Edits to a minibinder against a cyanobacterial DUF6884 domain-containing protein

The starting design is an acidic, 68-residue helical minibinder, modelled against a largely basic face of a DUF6884 domain-containing protein from Cyanophyceae. All structures and effects described here are computed, from comparisons of predicted interfaces, rather than measured.

Target: MHKSARYLLIISCSQRKLSDHGFLPAIARYDGGHFRVLRKAQRDGYWSNHIDVLILSAKYGLIEGCTPIANYEQRMNKKRACELKSQVKQTLKIYVKKNVYRELYVDLGQNYQLAIEELGELFKDSLVTYAQGRIGKRLKSLKDWLLAKHGG

Starting design: QEEEFDYEYEEEALNEIFDAEEGAEGGVEALRARYRAATGGEDDDDDFELFLEIYFDDFLILLLLRRQ

Folding the sequences together gives this model.
Amino acid sequence: MHKSARYLLIISCSQRKLSDHGFLPAIARYDGGHFRVLRKAQRDGYWSNHIDVLILSAKYGLIEGCTPIANYEQRMNKKRACELKSQVKQTLKIYVKKNVYRELYVDLGQNYQLAIEELGELFKDSLVTYAQGRIGKRLKSLKDWLLAKHGG
Amino acid sequence: QEEEFDYEYEEEALNEIFDAEEGAEGGVEALRARYRAATGGEDDDDDFELFLEIYFDDFLILLLLRRQ
Repeated sequence: MHKSARYLLIISCSQRKLSDHGFLPAIARYDGGHFRVLRKAQRDGYWSNHIDVLILSAKYGLIEGCTPIANYEQRMNKKRACELKSQVKQTLKIYVKKNVYRELYVDLGQNYQLAIEELGELFKDSLVTYAQGRIGKRLKSLKDWLLAKHGG
Repeated sequence: QEEEFDYEYEEEALNEIFDAEEGAEGGVEALRARYRAATGGEDDDDDFELFLEIYFDDFLILLLLRRQ
């Protein structure tokens, strides 16, 4: 079986969350703009199943999009990001061994970026792309990236 | 405060715009003005249209157009 290229999307959680009681997958719990872009891509049929999603949560650290989480209220800050470095690195090491990623797309807020170290060293065979700009450009760049991975 | 741009705060502003608009009387141009204020005024029409696409469904967009 030929292996298709795989991609790793790493995004910050959002402050806005659905208020549902109980648990939702993290990708469905968060309701900020980035997550609305992801859901639109899925709804409109241009989501690639070759994208793995990791979400950096102020509360839980780096988790998979499918991880069930309850609602919560915790804002990321520099101290918390530093506390999460070990968990984040351990999770990334699992993903390095799990797949060979063609590209990582990283879209993190400033405080969240402090939790991720040595990404290029861990993923030496991958292109690492960091989203740039203010929120409008970041949302558009994410959409464009999803479209590119769907077509390619 | 310091001149750090962190999109997390801008995203919170977009969420607030959406929450207020569901109860407000403004039309598309009032919404565009609030969006530009929250995002620094330099985004193009494609960025605003994506904001509409991901926060508002087609029915809500038609309602906004009729408010003008």

The binder docks mainly through its first and third helices. Helix 1 runs past target Arg134 and Ile135 and forms salt bridges with Arg16, Arg75 and Arg134. Helix 3 lies across two target helices, one bearing Gly33 to Lys40 and the other Ile135 to Lys143. Each mutant is made from, and compared with, the best design so far, called the reference. All edits are in the binder.

(1) D47Y is predicted to boost binding. In helix 3, Asp47 touches target Gly136 and forms a salt bridge with Lys137. Tyr47 gives up the charge pairing but lies against Gly136, Lys137 and Lys140, and binder Glu42 gains contact with target Arg134. A broad ring probably suits the exposed glycine and the hydrocarbon stems of the lysines better than a short carboxylate does. This mutant becomes the reference.

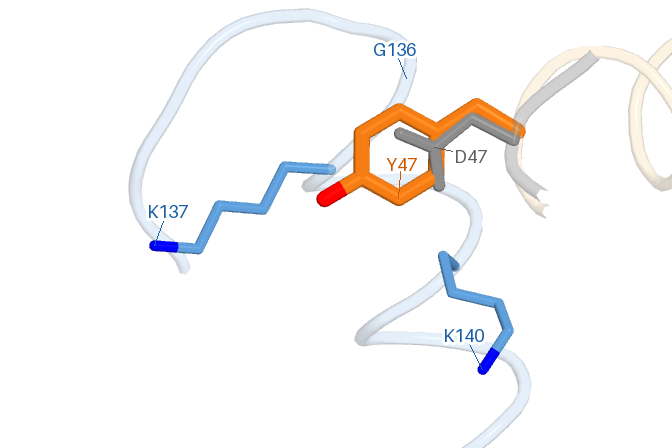
D47Y beside target Gly136, Lys137 and Lys140, with the old side chain in gray, the new one in orange and target residues in blue. In every panel, a dashed line is a polar contact in that particular model; the text counts only contacts that most of the models share.

(2) With D6F, F18E and Y55F, the design is far less likely to bind, by the model. No reliable placement emerges, so only the old contacts can be read. Loop residue Asp6 hydrogen-bonds to the backbone of target Gln110, and Tyr55 in helix 3 to that of Gly33, while Phe18 in helix 1 only grazes Arg16 and Arg36. Phenylalanine side chains cannot make such bonds, which may matter, but no edit is isolated. The reference stands.

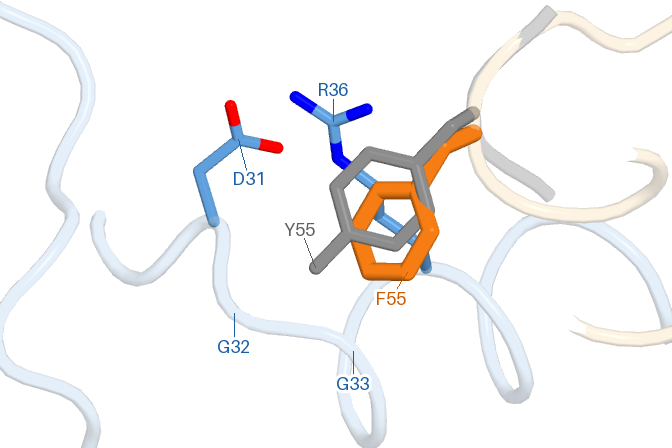
Y55F near target Asp31, Gly32, Gly33 and Arg36.

(3) F5Y, Y9S and E42Y leave predicted affinity essentially unchanged. In the N-terminal loop, Tyr5 keeps the contact of Phe5 with target Arg134, reaches Arg138 and hydrogen-bonds to the Gly133 backbone. Ser9 drops a marginal contact with Arg75. Tyr42, in the loop before helix 3, loses the hold of Glu42 on Arg134 and the Gly136 backbone, and binder Glu11 slips off target Gly33. Gains and losses may cancel, and the edits are not kept.

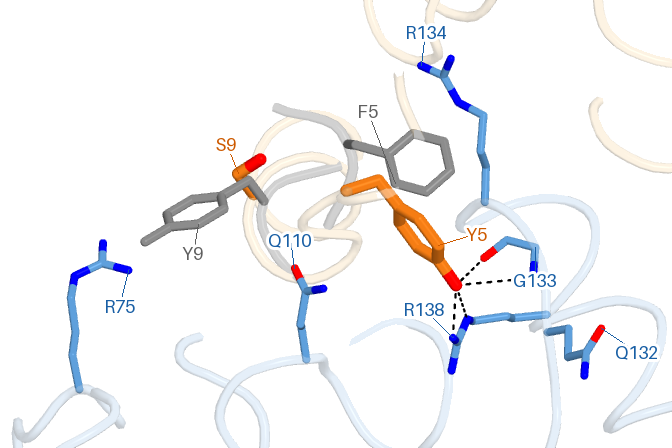
F5Y and Y9S with target Arg75, Gln110, Gly133, Arg134 and Arg138.

(4) D6T, E10Q and E12A together are predicted to destabilize the complex severely. Thr6 loses the hydrogen bond to the target Gln110 backbone. In helix 1, Gln10 still bonds to the Ile135 backbone but no longer pairs with Arg134, and Ala12 gives up both Gln15 and the salt bridge to Arg75. Binder Tyr7 and Glu11 also lose some contacts. Removing so much negative charge opposite a basic surface is a plausible cause, though the edits cannot be separated. None is retained.

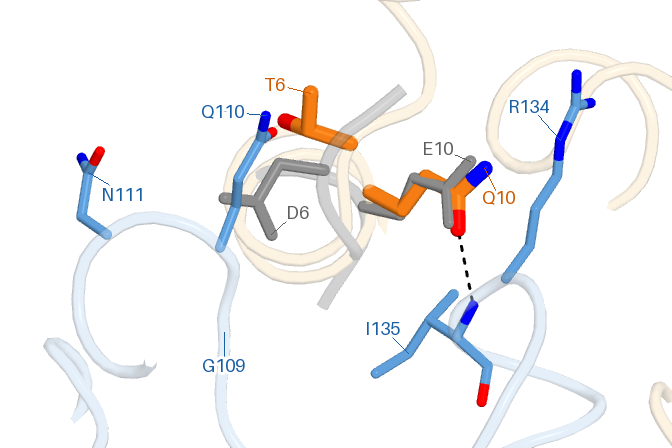
E10Q and D6T with target Gly109, Gln110, Asn111, Arg134 and Ile135.

(5) Predicted affinity is higher with Y7I, E10Q and E11D, all in helix 1. Tyr7 reaches target His34 and Leu108 and bonds to the Asp107 and Gly109 backbones. Ile7 forgoes these interactions and nestles among Gly109, Arg134, Ile135 and Arg138. Gln10 loses the Arg134 salt bridge but keeps its packing and its bond to the Ile135 backbone. The shorter Asp11 releases His34 and Ile135 while still bonding to the Gly33 backbone. Binder Tyr9 settles against target Arg75, and Phe5 leaves Arg134. Smaller side chains may seat the helix better, but the mostly lost contacts do not explain the gain. E10Q is evidently tolerable here, which shifts suspicion in mutant 4 toward D6T and E12A. All three edits enter the reference.

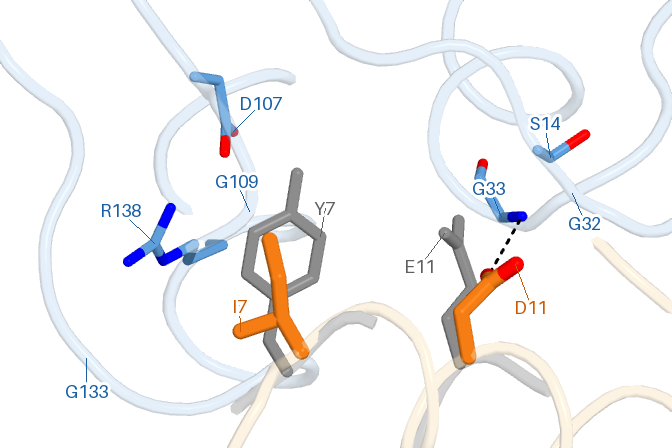
Y7I and E11D with target Gly32, Gly33, Asp107, Gly109 and Arg138.

(6) G26R is expected to hurt greatly. Neither residue at this loop position makes lasting contact with the target, yet the binder docks differently. The contacts offer no explanation; the loop may need the backbone freedom of glycine. Gly26 stays.

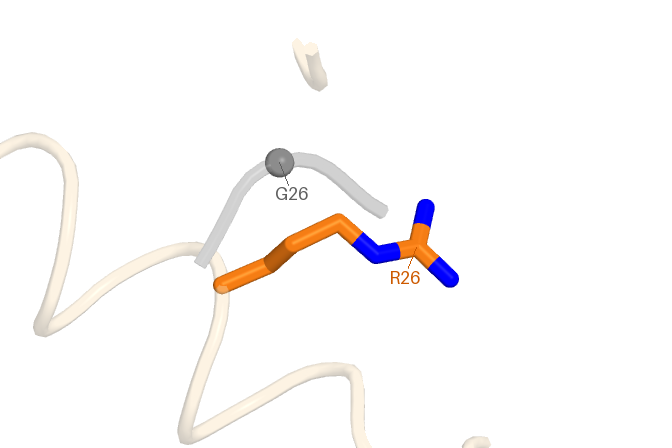
G26R, with the old binder laid onto the new pose and no target residue close enough to be drawn.

(7) E4A, D46E and D57P are predicted to stabilize the complex. Positions 4, in the N-terminal loop, and 57, in helix 4, make no sustained target contact before or after. In helix 3, Asp46 only touches target Lys140, whereas Glu46, one methylene longer, also forms a salt bridge with it. Binder Glu53 gains a salt bridge with target Lys40, and Phe18 comes to rest on Arg16. The longer reach of Glu46 is the most direct explanation, but indirect effects of the other edits are not excluded. This mutant is the new reference.

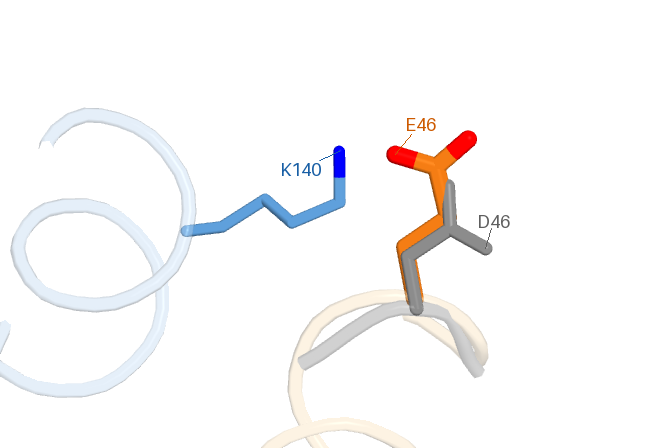
D46E beside target Lys140.

(8) E53Q alone is predicted to diminish binding sharply. From helix 3, Glu53 forms salt bridges with target Lys40 and Lys143, despite lying near the like-charged target Asp44. Gln53 still touches Lys40 and hydrogen-bonds to Lys143, but pairs ionically with neither. Since the side chains are nearly identical in shape, the charge appears to be what counts, outweighing any repulsion from Asp44. Glu53 is kept.

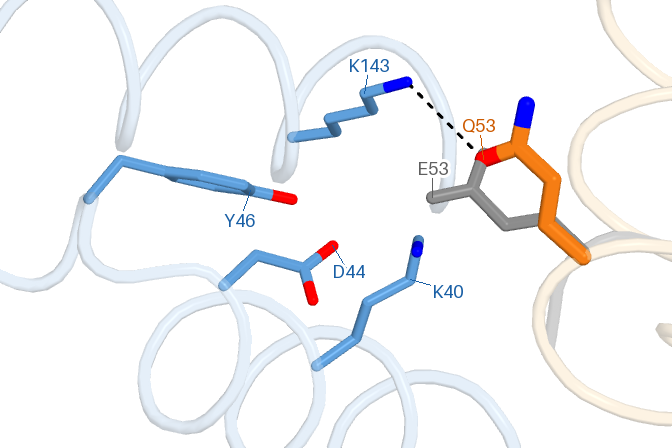
E53Q among target Lys40, Asp44, Tyr46 and Lys143.

(9) For I7V, F18A and Y47D, predicted affinity is lower. Val7 retains target Arg134 and Arg138 but falls short of Gly109 and Ile135, and Ala18 loses Arg16 and Arg36. Asp47 restores the Lys137 salt bridge at the cost of Gly136 and Lys140. Binder Gly40 and Glu42 also lose backbone hydrogen bonds to the target. New contacts, from binder Asp11 to target Ile135 and binder Asp44 to target Lys137, do not compensate. Each edit shrinks a side chain, so lost packing is a likely cause, in line with mutant 1. The reference is unchanged.

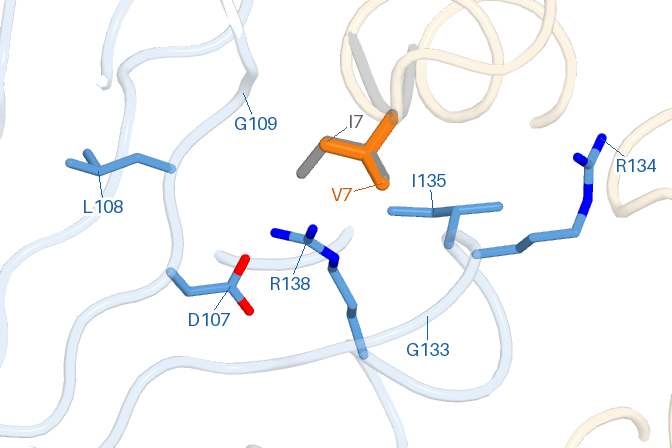
I7V with target Gly109, Arg134, Ile135 and Arg138.

(10) Combining E12A, E29S and I54L makes binding much less likely, by the model, and the docking becomes uncertain. In the reference, Glu12 pairs with target Arg75, Glu29 in helix 2 has no stable target partner, and Ile54 in helix 3 fits against Gly33, Arg36 and Val37. Alanine cannot form the salt bridge, and leucine branches differently from isoleucine, so either could be responsible. The mutant is discarded.

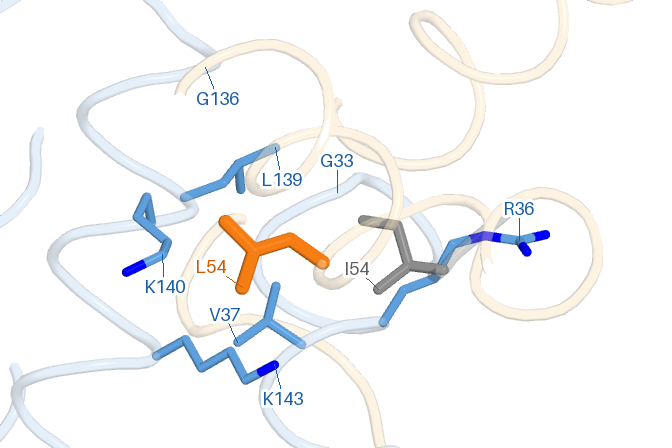
I54L, laid onto the earlier design's pose, with target Gly33, Arg36, Val37 and Leu139.

(11) D6G, E12Q and I54M are expected to hurt badly. Again the model cannot place the binder with confidence. Asp6 by now only brushes target Gly109 and Gln110, so more suspicion falls on neutralizing Glu12 opposite Arg75, or on putting a flexible, unbranched methionine against Val37. These edits are dropped.

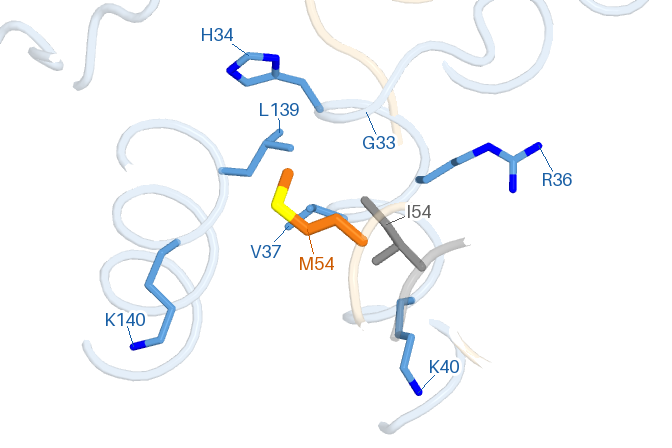
I54M, laid onto the earlier design's pose, with target Gly33, Arg36, Val37 and Lys40.

(12) The single edit E42W is predicted to destabilize the complex strongly. Glu42 touches target Arg134 and Gly136 and hydrogen-bonds to the Gly136 and Lys137 backbones, near the start of a helix, where a carboxylate is well suited. Trp42 keeps only Arg134. Binder Thr39 also leaves target Ile135, and Leu50 leaves Lys143. The lost bonds probably contribute, but tyrosine here was tolerated in mutant 3, so the larger ring or the changed background may matter too. Glu42 remains.

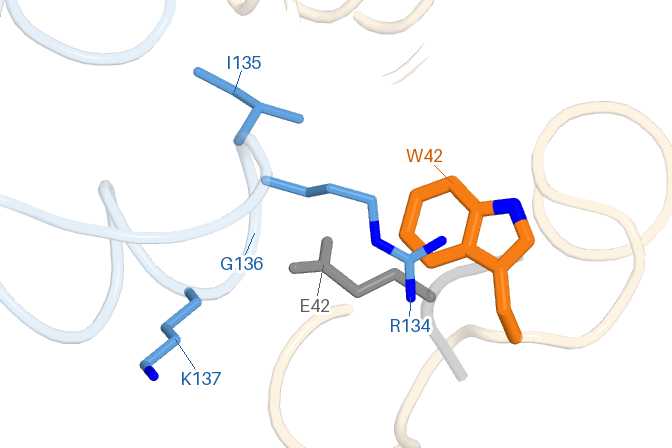
E42W beside target Arg134, Ile135, Gly136 and Lys137.

(13) Predicted affinity is far lower with Y35H, T39Q and L50D, and no dependable arrangement is found. In helix 2 of the reference, Tyr35 skims target Gly136, while Thr39 touches Ile135 and makes a backbone hydrogen bond with Arg134. Leu50 in helix 3 covers Leu139 and lies against Lys140 and Lys143. Burying a carboxylate against Leu139 could be costly despite the nearby lysines, although L50D is not tested alone. Nothing is carried forward.

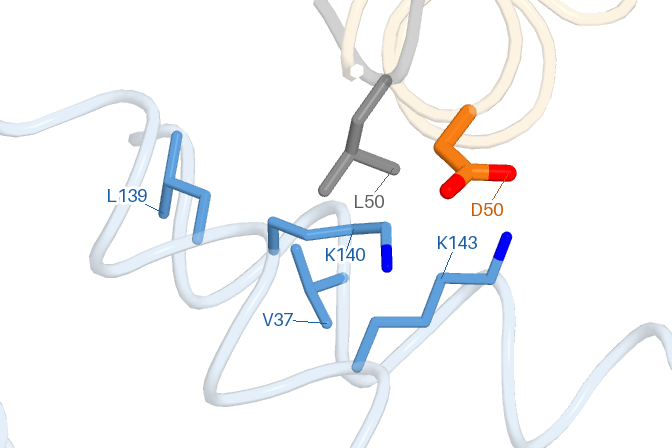
L50D with target Val37, Leu139, Lys140 and Lys143.

(14) E2Q, I7V and Y47D are predicted to diminish binding greatly, leaving the binder without a trustworthy position. The last two edits recur from mutant 9 and presumably again thin the packing around target Ile135 and Gly136. Glu2, near the N-terminus, has no consistent target contact, so the contacts do not explain the steeper decline. The reference holds.

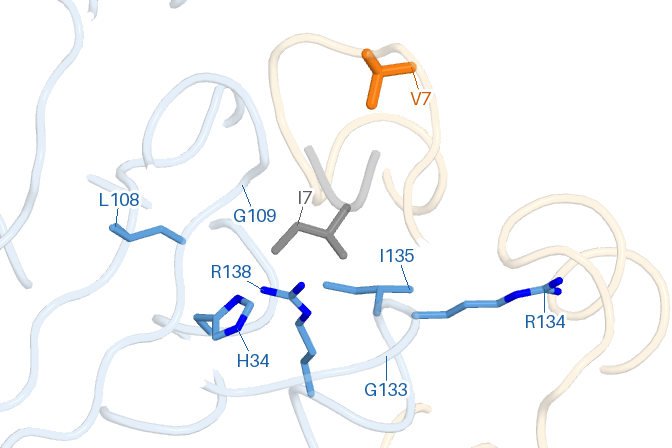
I7V, laid onto the earlier design's pose, with target Gly109, Arg134, Ile135 and Arg138.

(15) A mutant carrying E12L, L14I and I54F is far less likely to bind, by the model, which settles on no credible complex. Leu12 cannot pair with target Arg75, Ile14 reshapes a side chain that rests on Ile135, and Phe54 may crowd Gly33 and Val37. As in mutants 10 and 11, positions 12 and 54 change together, so their roles stay entangled. The edits are set aside.

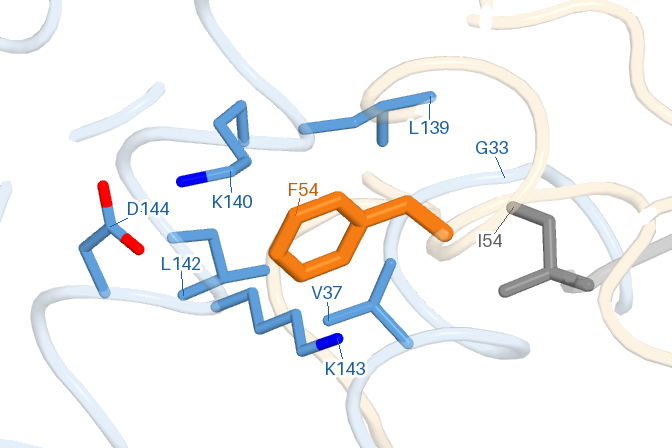
I54F, laid onto the earlier design's pose, with target Gly33, Val37, Leu139 and Lys143.

(16) L14V is expected to hurt substantially. Leu14 extends from helix 1 onto target Ile135, which the shorter valine scarcely reaches. Binder Asp11 and Phe51 gain contact with Ile135, and Phe51 with Gly136, but Phe18 leaves target Arg16, Thr39 leaves Ile135, and Gly40 loses its backbone bond to Arg134. The reach of leucine seems to organize the surrounding packing, and valine is also less suited to a helix. Leu14 is retained.

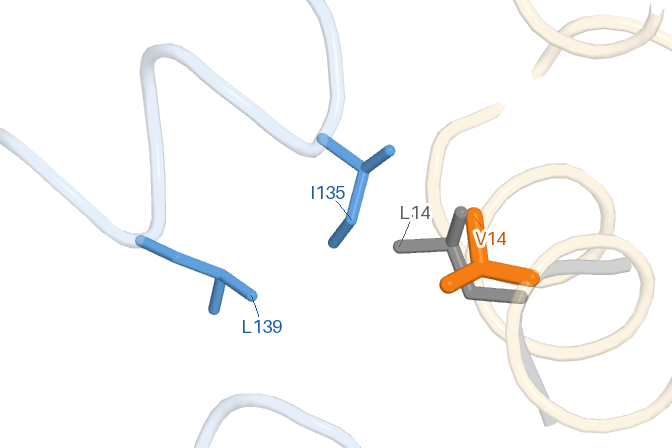
L14V beside target Ile135 and Leu139.

The best design overall is mutant 7, carrying E4A, Y7I, E10Q, E11D, D46E, D47Y and D57P. Its interface is modelled with confidence, and its predicted affinity is far higher than that of the starting design.

Final design: QEEAFDIEYQDEALNEIFDAEEGAEGGVEALRARYRAATGGEDDDEYFELFLEIYFPDFLILLLLRRQ

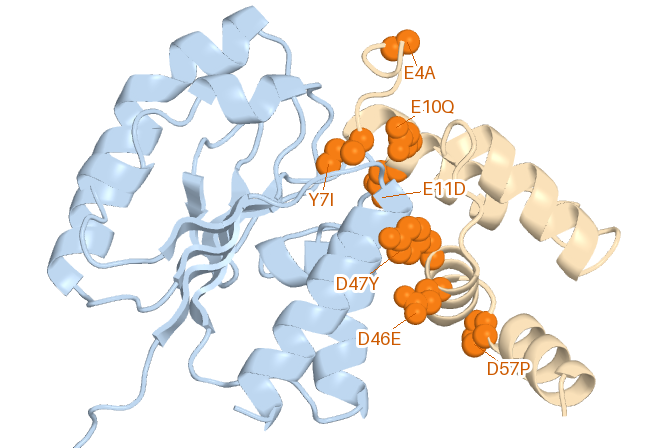
The final complex, with the target in pale blue, the binder in pale orange and side chains that differ from the start as orange spheres.

The predictions favor a binder that wraps nonpolar side chains around target Ile135 and Gly136 and meets the surrounding basic residues with carboxylates. Single edits give the firmest support: leucine at binder position 14 against Ile135, tyrosine at 47 across Gly136, Lys137 and Lys140, glutamate at 53 between Lys40 and Lys143, glutamate rather than tryptophan at 42, and glycine rather than arginine at 26. Combined edits suggest, less certainly, isoleucine at 7 against Ile135, leucine at 50 over Leu139, isoleucine at 54 against Val37, and glutamates at 12 and 46 facing Arg75 and Lys140. Not every salt bridge is needed, since positions 10 and 47 give theirs up in designs predicted to bind better. The predictions weigh against shortening the nonpolar side chains around Ile135, neutralizing Glu53, changing Glu12 and Ile54 together, and assuming that a loop away from the target is safe to alter.